# Nanobody design against a Desulfinacinum response regulator receiver domain

Target, a response regulator receiver domain-containing protein from Desulfacinum: MRWIYVVDDSPLFVNRVREVVDEFPDAALLGMSNNLKDAWMEIREWKPDIVVVDLQLGEESGLVLLHRIKKELPDMRVIMTTGSLFPQYRKQCLQAGADGFVSKGGDPAQELVQALRACMKG

Starting nanobody (VHH), numbered sequentially along the chain: QVQLQESGGGLVQAGGSLRLSCAASGSISNVSSTTWYRQAPGKQREWVATMFRRGLKIYASSVEGRFTLSRDNAKNTVYLQMNSLKPEDTAVYYCNLLADKEAYWGQGTQVTVSS

Predicted structure:
């Protein structure tokens, strides 16, 4: 069983992640939060296998959480997401160590399936 | 060990309301979420709504705006308030609790909406 944790302040996107995860027989949605403080506390407590993190969480950047995870929990996989259409965000997130990237503006379900499959192989 | 008991089902006319309860007992720790599912005769189980530990609630599109999740942590109970009920809402409603990465299921409660 691979446990998925979502950090996003959009209930619509969290529901999209739930729908995608339900298609994976060996994955389950463990929890969610809408801010970095709660996310970091729960991620450390529950140790999910994969975290899906919104790049923009109100005034905060999801890159802060990515850096913390990669420093302190290196086995944990991080998929970054964004509603922005700027293509440089994909390169920025991957260069910062993200294990995947999903644009909410395109077909986020297809991109999320692909990112999850890649994380589960490794 | 966690035990779940659903209650609050019954027969109601279309347009009416019911409130379902999912009461948890036993050694309850590290709750991640509580989810309602429903299953009508001859159909597959359908996701209805989920409440996460931090209070976020997500709903199936078929029930959004009509159904509302709430909880009473002192009673270890999650509620599903069902308003503006339709005959299509007729089903057995099941509660699922995810705690300590273990899923627990209730036995279900029947909801019947007459036209």
């Amino acid at each position: 069983m691979r446990w998925i944790y979502v950090v996003d302040d959009s209930p619509l996107f969290v529901n999209r992640v739930r729908e995608v995860v339900d298609e994976f027989p060996d994955a389950a949605l463990l929890g969610m939060s809408n801010n970095l403080k709660d996310a970091w506390m729960e991620i450390r407590e529950w140790k999910p296998d994969i975290v899906v993190v919104d790049l923009q969480l109100g005034e905060e950047s999801g890159l802060v959480l990515l850096h913390r995870i990669k420093k302190e929990l290196p086995d944990m996989r991080v998929i970054m997401t964004t509603g922005s259409l700027f293509p440089q965000y994909r390169k920025q997130c991957l260069q910062a160590g993200a294990d995947g990237f999903v644009s909410k503006g395109g077909d986020p379900a297809q991109e999320l399936v692909q990112a999850l499959r890649a994380c589960m192989k490794g | 060990q966690v035990q779940l008991q659903e209650s609050g089902g019954g027969l109601v006319q279309a347009g009416g309301s019911l409130r379902l309860s999912c009461a948890a007992s036993g050694s309850i720790s590290n709750v991640s979420s509580t989810t309602w599912y429903r299953q009508a005769p001859g159909k597959q189980r359908e996701w209805v709504a989920t409440m996460f530990r931090r209070g976020l609630k997500i709903y199936a599109s078929s029930v959004e705006g009509r159904f509302t999740l709430s909880r009473d942590n002192a009673k270890n109970t999650v509620y599903l308030q069902m308003n503006s009920l339709k005959p299509e809402d007729t089903a057995v409603y099941y509660c699922n609790l995810l705690a300590d990465k273990e899923a627990y299921w209730g036995q279900g409660t029947q909801v019947t909406v007459s036209s």

All structures and changes in binding described here were computed, not measured.

## CDR contacts with the target's helices and strands

The first step, S32R/I58L, made predicted binding much weaker than in the starting design, the initial parent. In CDR1, S32 had hydrogen-bonded to the backbone of target L30 and touched L30 and W46. In CDR2, I58 had rested on helical target residues P11, V14, N15 and R18. The variant could not be placed reliably, so neither swap could be singled out.

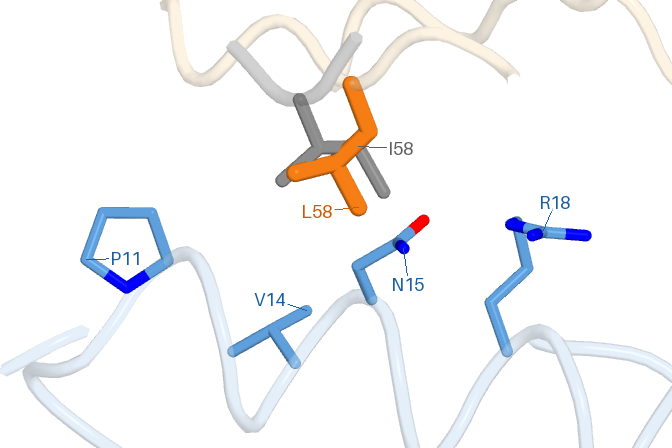
I58L beside target P11, V14, N15 and R18, with the old side chain gray, the new one orange and target residues blue. Throughout, dashed lines are the polar contacts of just the one model drawn; a bond that most other predictions lack is treated as absent in the text.

L98W/K101M, in CDR3, was predicted to destabilize the complex severely. Both original residues lay against target W3 and L30, and K101 hydrogen-bonded to the backbone of target W46. The tryptophan traded W3 for target M1 and A28, while methionine, which has no side-chain donor, kept only W3. Added bulk and the lost bond may both have contributed.

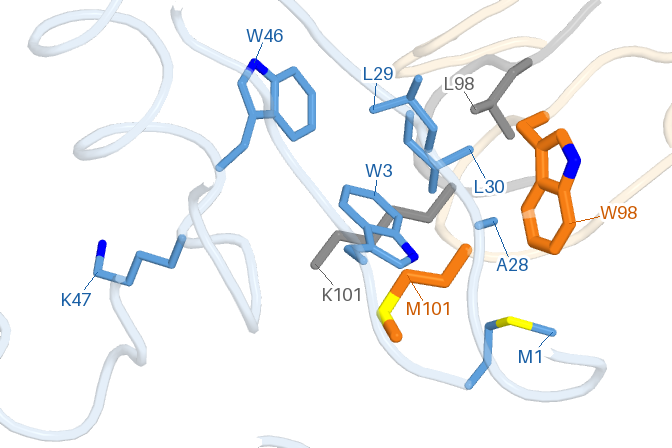
L98W/K101M near target M1, W3, A28, L30 and W46.

With N30R in CDR1, predicted binding was reduced. The asparagine had only grazed target E45 and W46. Arginine settled against W46 without forming a salt bridge to E45, and this closer contact did not explain the decline.

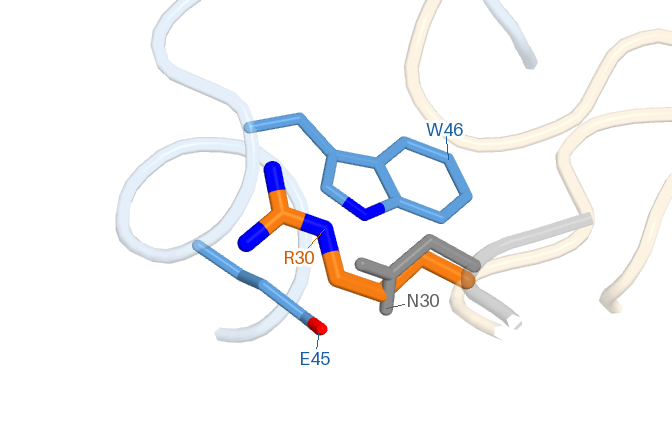
N30R next to target E45 and W46.

E102R left predicted binding essentially unchanged. Neither side chain at this CDR3 position made lasting contact with the target, which probably made the charge reversal harmless.

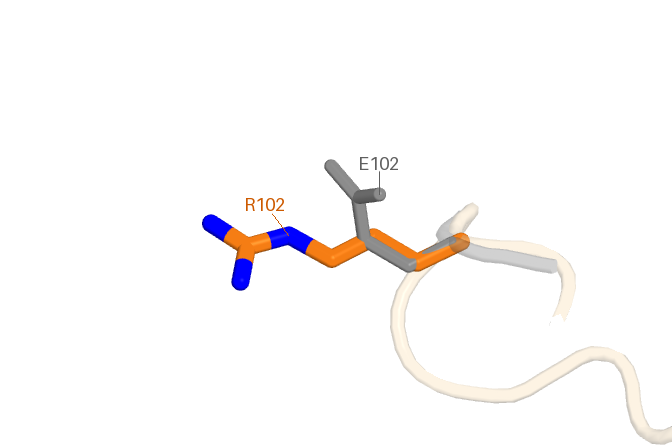
E102R, with no target residue close enough to draw.

## CDR2 and the flanking loops

Predicted binding was far weaker after R53K/I58A, both in CDR2. R53 had formed a salt bridge with target E45 and leaned on W46. Lysine kept the charge without the flat guanidinium group, and alanine removed most of the side chain facing the target helix. Either could have mattered, but no dependable pose emerged.

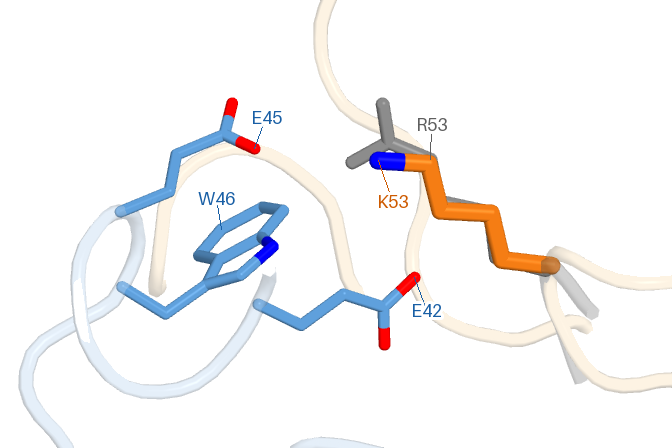
R53K with target E42, E45 and W46.

F52G sharply reduced predicted binding. The CDR2 phenylalanine had covered target V14, L29, G31 and M32, whereas glycine only brushed M32. Binder L56 also lost target P11 and V14. In this parent, the ring apparently filled a hydrophobic patch and helped position its neighbors.

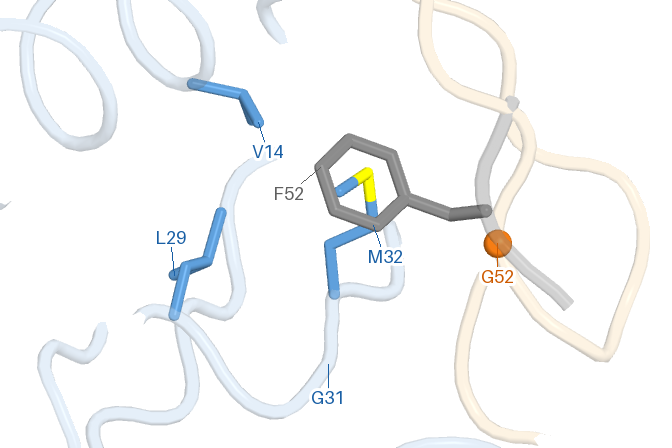
F52G facing target V14, L29, G31 and M32.

S32N/L98V was predicted to destabilize the complex. Asparagine retained target L30 and W46 but lacked the serine's backbone hydrogen bond, and the shorter valine held target W3 without reaching L30. Binder Y37 and Y59 gained hydrogen bonds to target R18 and N15, respectively, evidently without offsetting the cost of the pair.

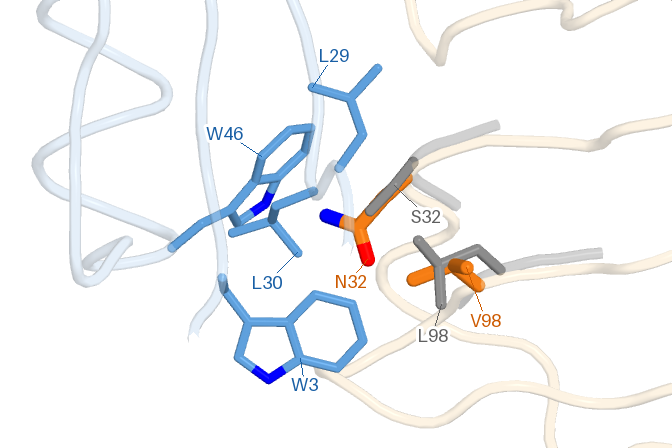
S32N/L98V beside target W3, L29, L30 and W46.

For L98F, predicted binding was weaker. The ring stayed on target W3 but exchanged L30 for A28, recalling the tryptophan's shift toward A28. An aromatic side chain may have been too large to sit where leucine had.

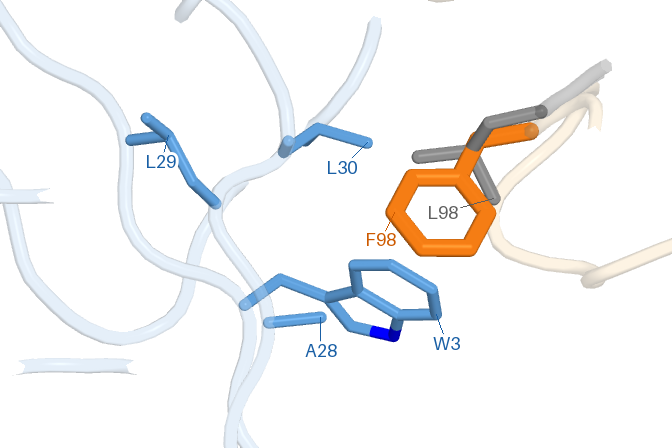
L98F near target W3, A28, L29 and L30.

F52S/L56I brought a large drop in predicted binding. Serine retained only target M32 from the phenylalanine's patch. L56 had bridged target P11, V14 and M32, while the isoleucine lay on target M32, S33 and N34. CDR2 seemed to have loosened from the helix, though the swaps' shares could not be separated.

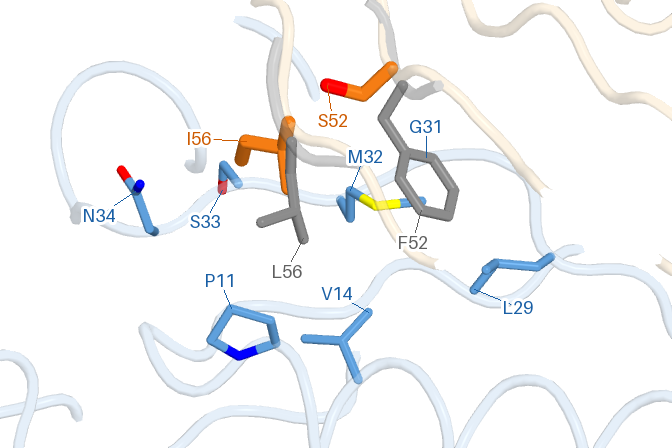
F52S/L56I with target P11, V14, L29, G31, M32, S33 and N34.

## Charged and aromatic positions in the CDRs

Predicted binding was about the same with D100K. Like position 102, this CDR3 site had no persistent target contact with either charge, so there was probably little to gain or lose.

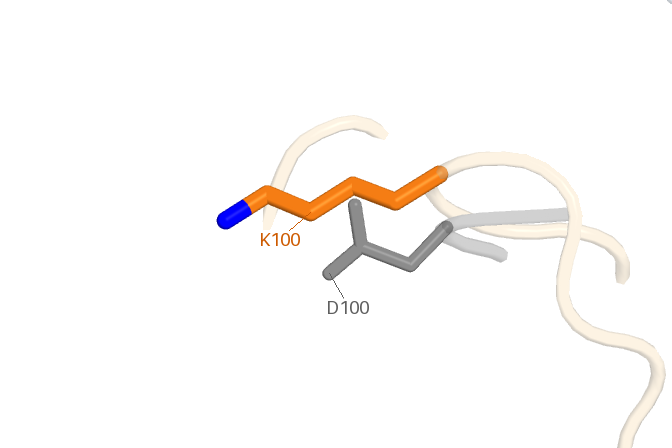
D100K, with no target residue near enough to be shown.

N30F/R54Y was predicted to destabilize the complex strongly. Phenylalanine reached target L30, E42 and W46, well beyond the asparagine's light touch. In CDR2, R54 had formed salt bridges with target D38 and E42. Tyrosine still touched both and hydrogen-bonded to E42, but carried no charge, and binder R53 lost its bridge to target E45. Lost charge pairing was a plausible cause, although N30F was not tested alone.

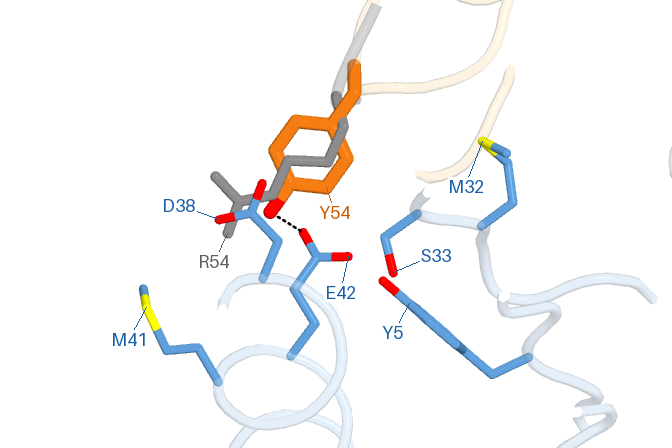
R54Y near target M32, S33, D38 and E42.

F52Y reduced predicted binding despite adding only a hydroxyl. Tyrosine kept target G31 and M32 but gave up V14 and L29, and binder L56 and I58 lost helix contacts. A polar tip on a full-sized ring may have fitted poorly in this hydrophobic patch.

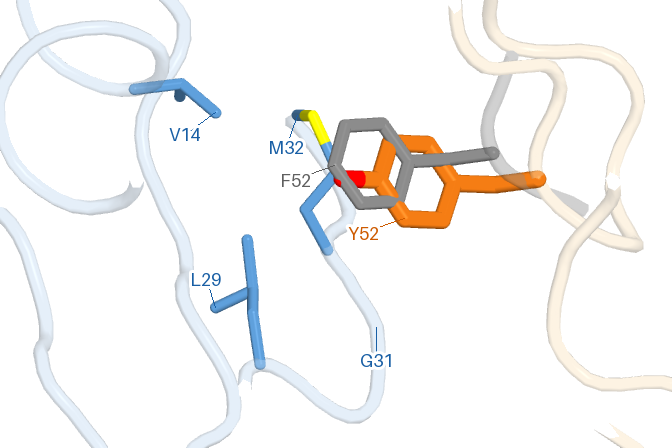
F52Y against target V14, L29, G31 and M32.

## CDR1 and its neighbors along target L29 to M32

With S32N alone, predicted binding was stronger, and this design became the parent. Asparagine remained on target L30 and W46 without the backbone hydrogen bond. Binder F52 lost target V14, and L56 moved from P11 and V14 toward target S33 and N34. These contacts offered no clear reason for the gain. The result did suggest that L98V had been the costly half of S32N/L98V.

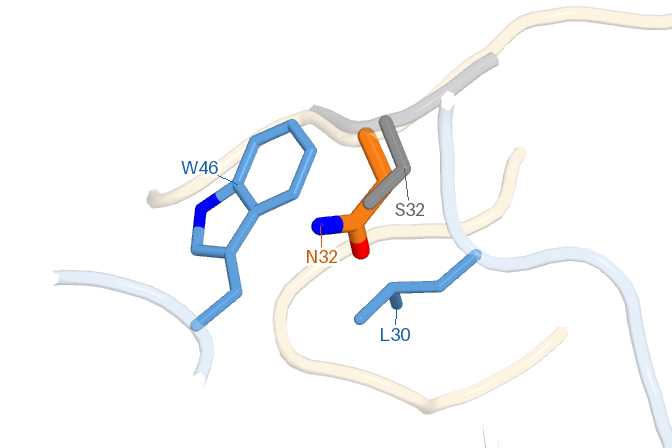
S32N beside target L30 and W46.

Against the new parent, F52I/L56R greatly reduced predicted binding. F52 had been lying on target L29, G31 and M32, and L56 on target M32, S33 and N34. Removing the ring while adding a long, charged neighbor may have disrupted this packing, but the variant's placement was too uncertain to tell.

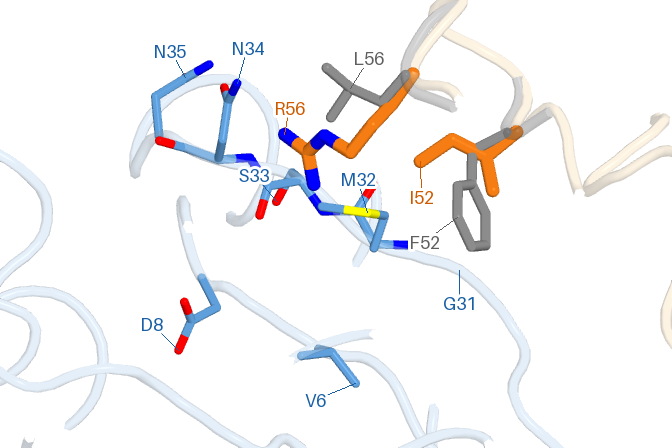
F52I/L56R laid onto the parent's pose, near target G31, M32, S33 and N34.

N30D made no appreciable difference to predicted binding. The asparagine had scarcely met target E45, and aspartate put a like charge close to it. Any repulsion was apparently mild at this edge of the interface.

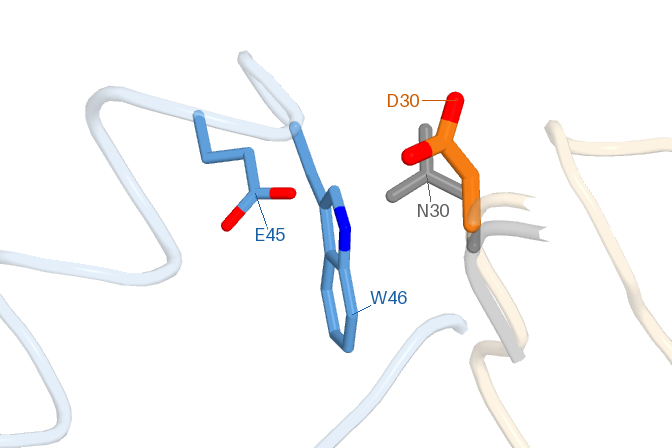
N30D next to target E45 and W46.

S33L/L98V was predicted to stabilize the complex, and the pair was carried forward with S32N. Binder S33 in CDR1 had made no steady contact, but leucine packed against target L29 and L30. This time valine kept both target W3 and L30. Binder N32 gained a hydrogen bond to the target L30 backbone and F52 regained target V14, although R53 lost its bridge to target E45. Since S32N/L98V had fared poorly, the added hydrophobic contact from L33 probably made the difference, though S33L was never tried without the valine.

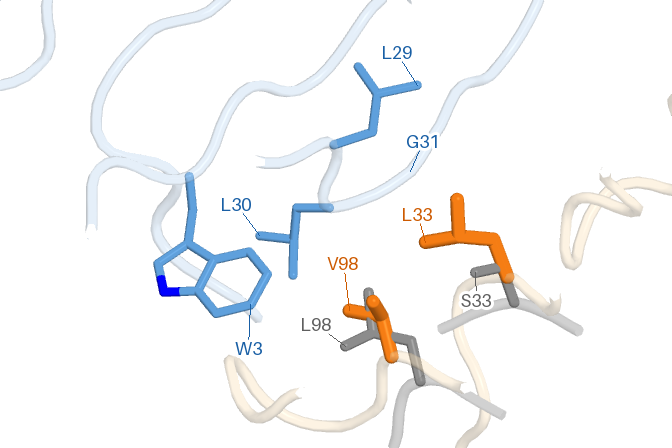
S33L/L98V with target W3, L29, L30 and G31.

In this parent, F52S left predicted binding roughly unchanged and was not kept. Serine again held only target M32, losing V14, L29 and G31. However, binder L33 extended onto target G31 and M32, and binder T50 also reached M32. These neighbors may have covered for the missing ring, which would explain why shrinking position 52 had been costly only in parents lacking L33.

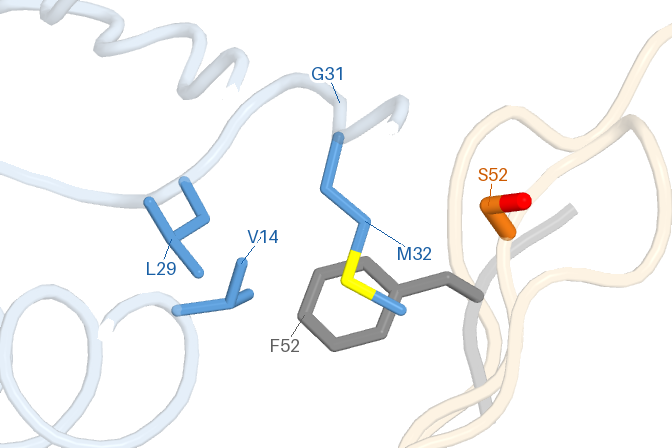
F52S facing target V14, L29, G31 and M32.

## The assembled interface

The best design carried S32N/S33L/L98V. Its predicted binding was far stronger than that of the start, and its interface was modelled with confidence.

Final sequence: QVQLQESGGGLVQAGGSLRLSCAASGSISNVNLTTWYRQAPGKQREWVATMFRRGLKIYASSVEGRFTLSRDNAKNTVYLQMNSLKPEDTAVYYCNLVADKEAYWGQGTQVTVSS

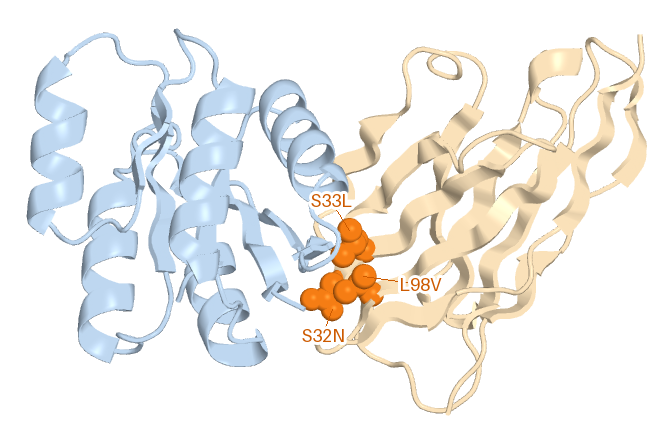
The whole final complex, with the target pale blue, the binder pale orange and side chains that differ from the start as orange spheres.

## What the target wants from a binder

The predictions favored hydrophobic coverage of target L29 to M32 and neighboring V14, supplied by binder L33 and F52. Phenylalanine was preferred to tyrosine at 52, and serine was tolerated in the parent that carried L33. At binder position 32, asparagine was favored over serine against target L30 and W46.

Target W3 and L30 suited a compact aliphatic residue at binder position 98, with valine succeeding only alongside L33. Binder K101 shared that surface and hydrogen-bonded to the target backbone, at K47 in the final model.

The favored designs also kept binder R53 and R54 by the acidic helix, where both finally paired with target E42 and R54 also with D38. They retained L56 and I58 facing the helix around target P11 to N15, with framework W47 on target R18. Positions 53, 54, 56, 58 and 101 were changed only in double swaps, so their individual requirements remained uncertain.

The predictions argued against aromatics at binder position 98, arginine at 30, and stripping the side chain from 52 with nothing nearby to cover the patch. Charge reversals at 100 and 102 offered no predicted benefit.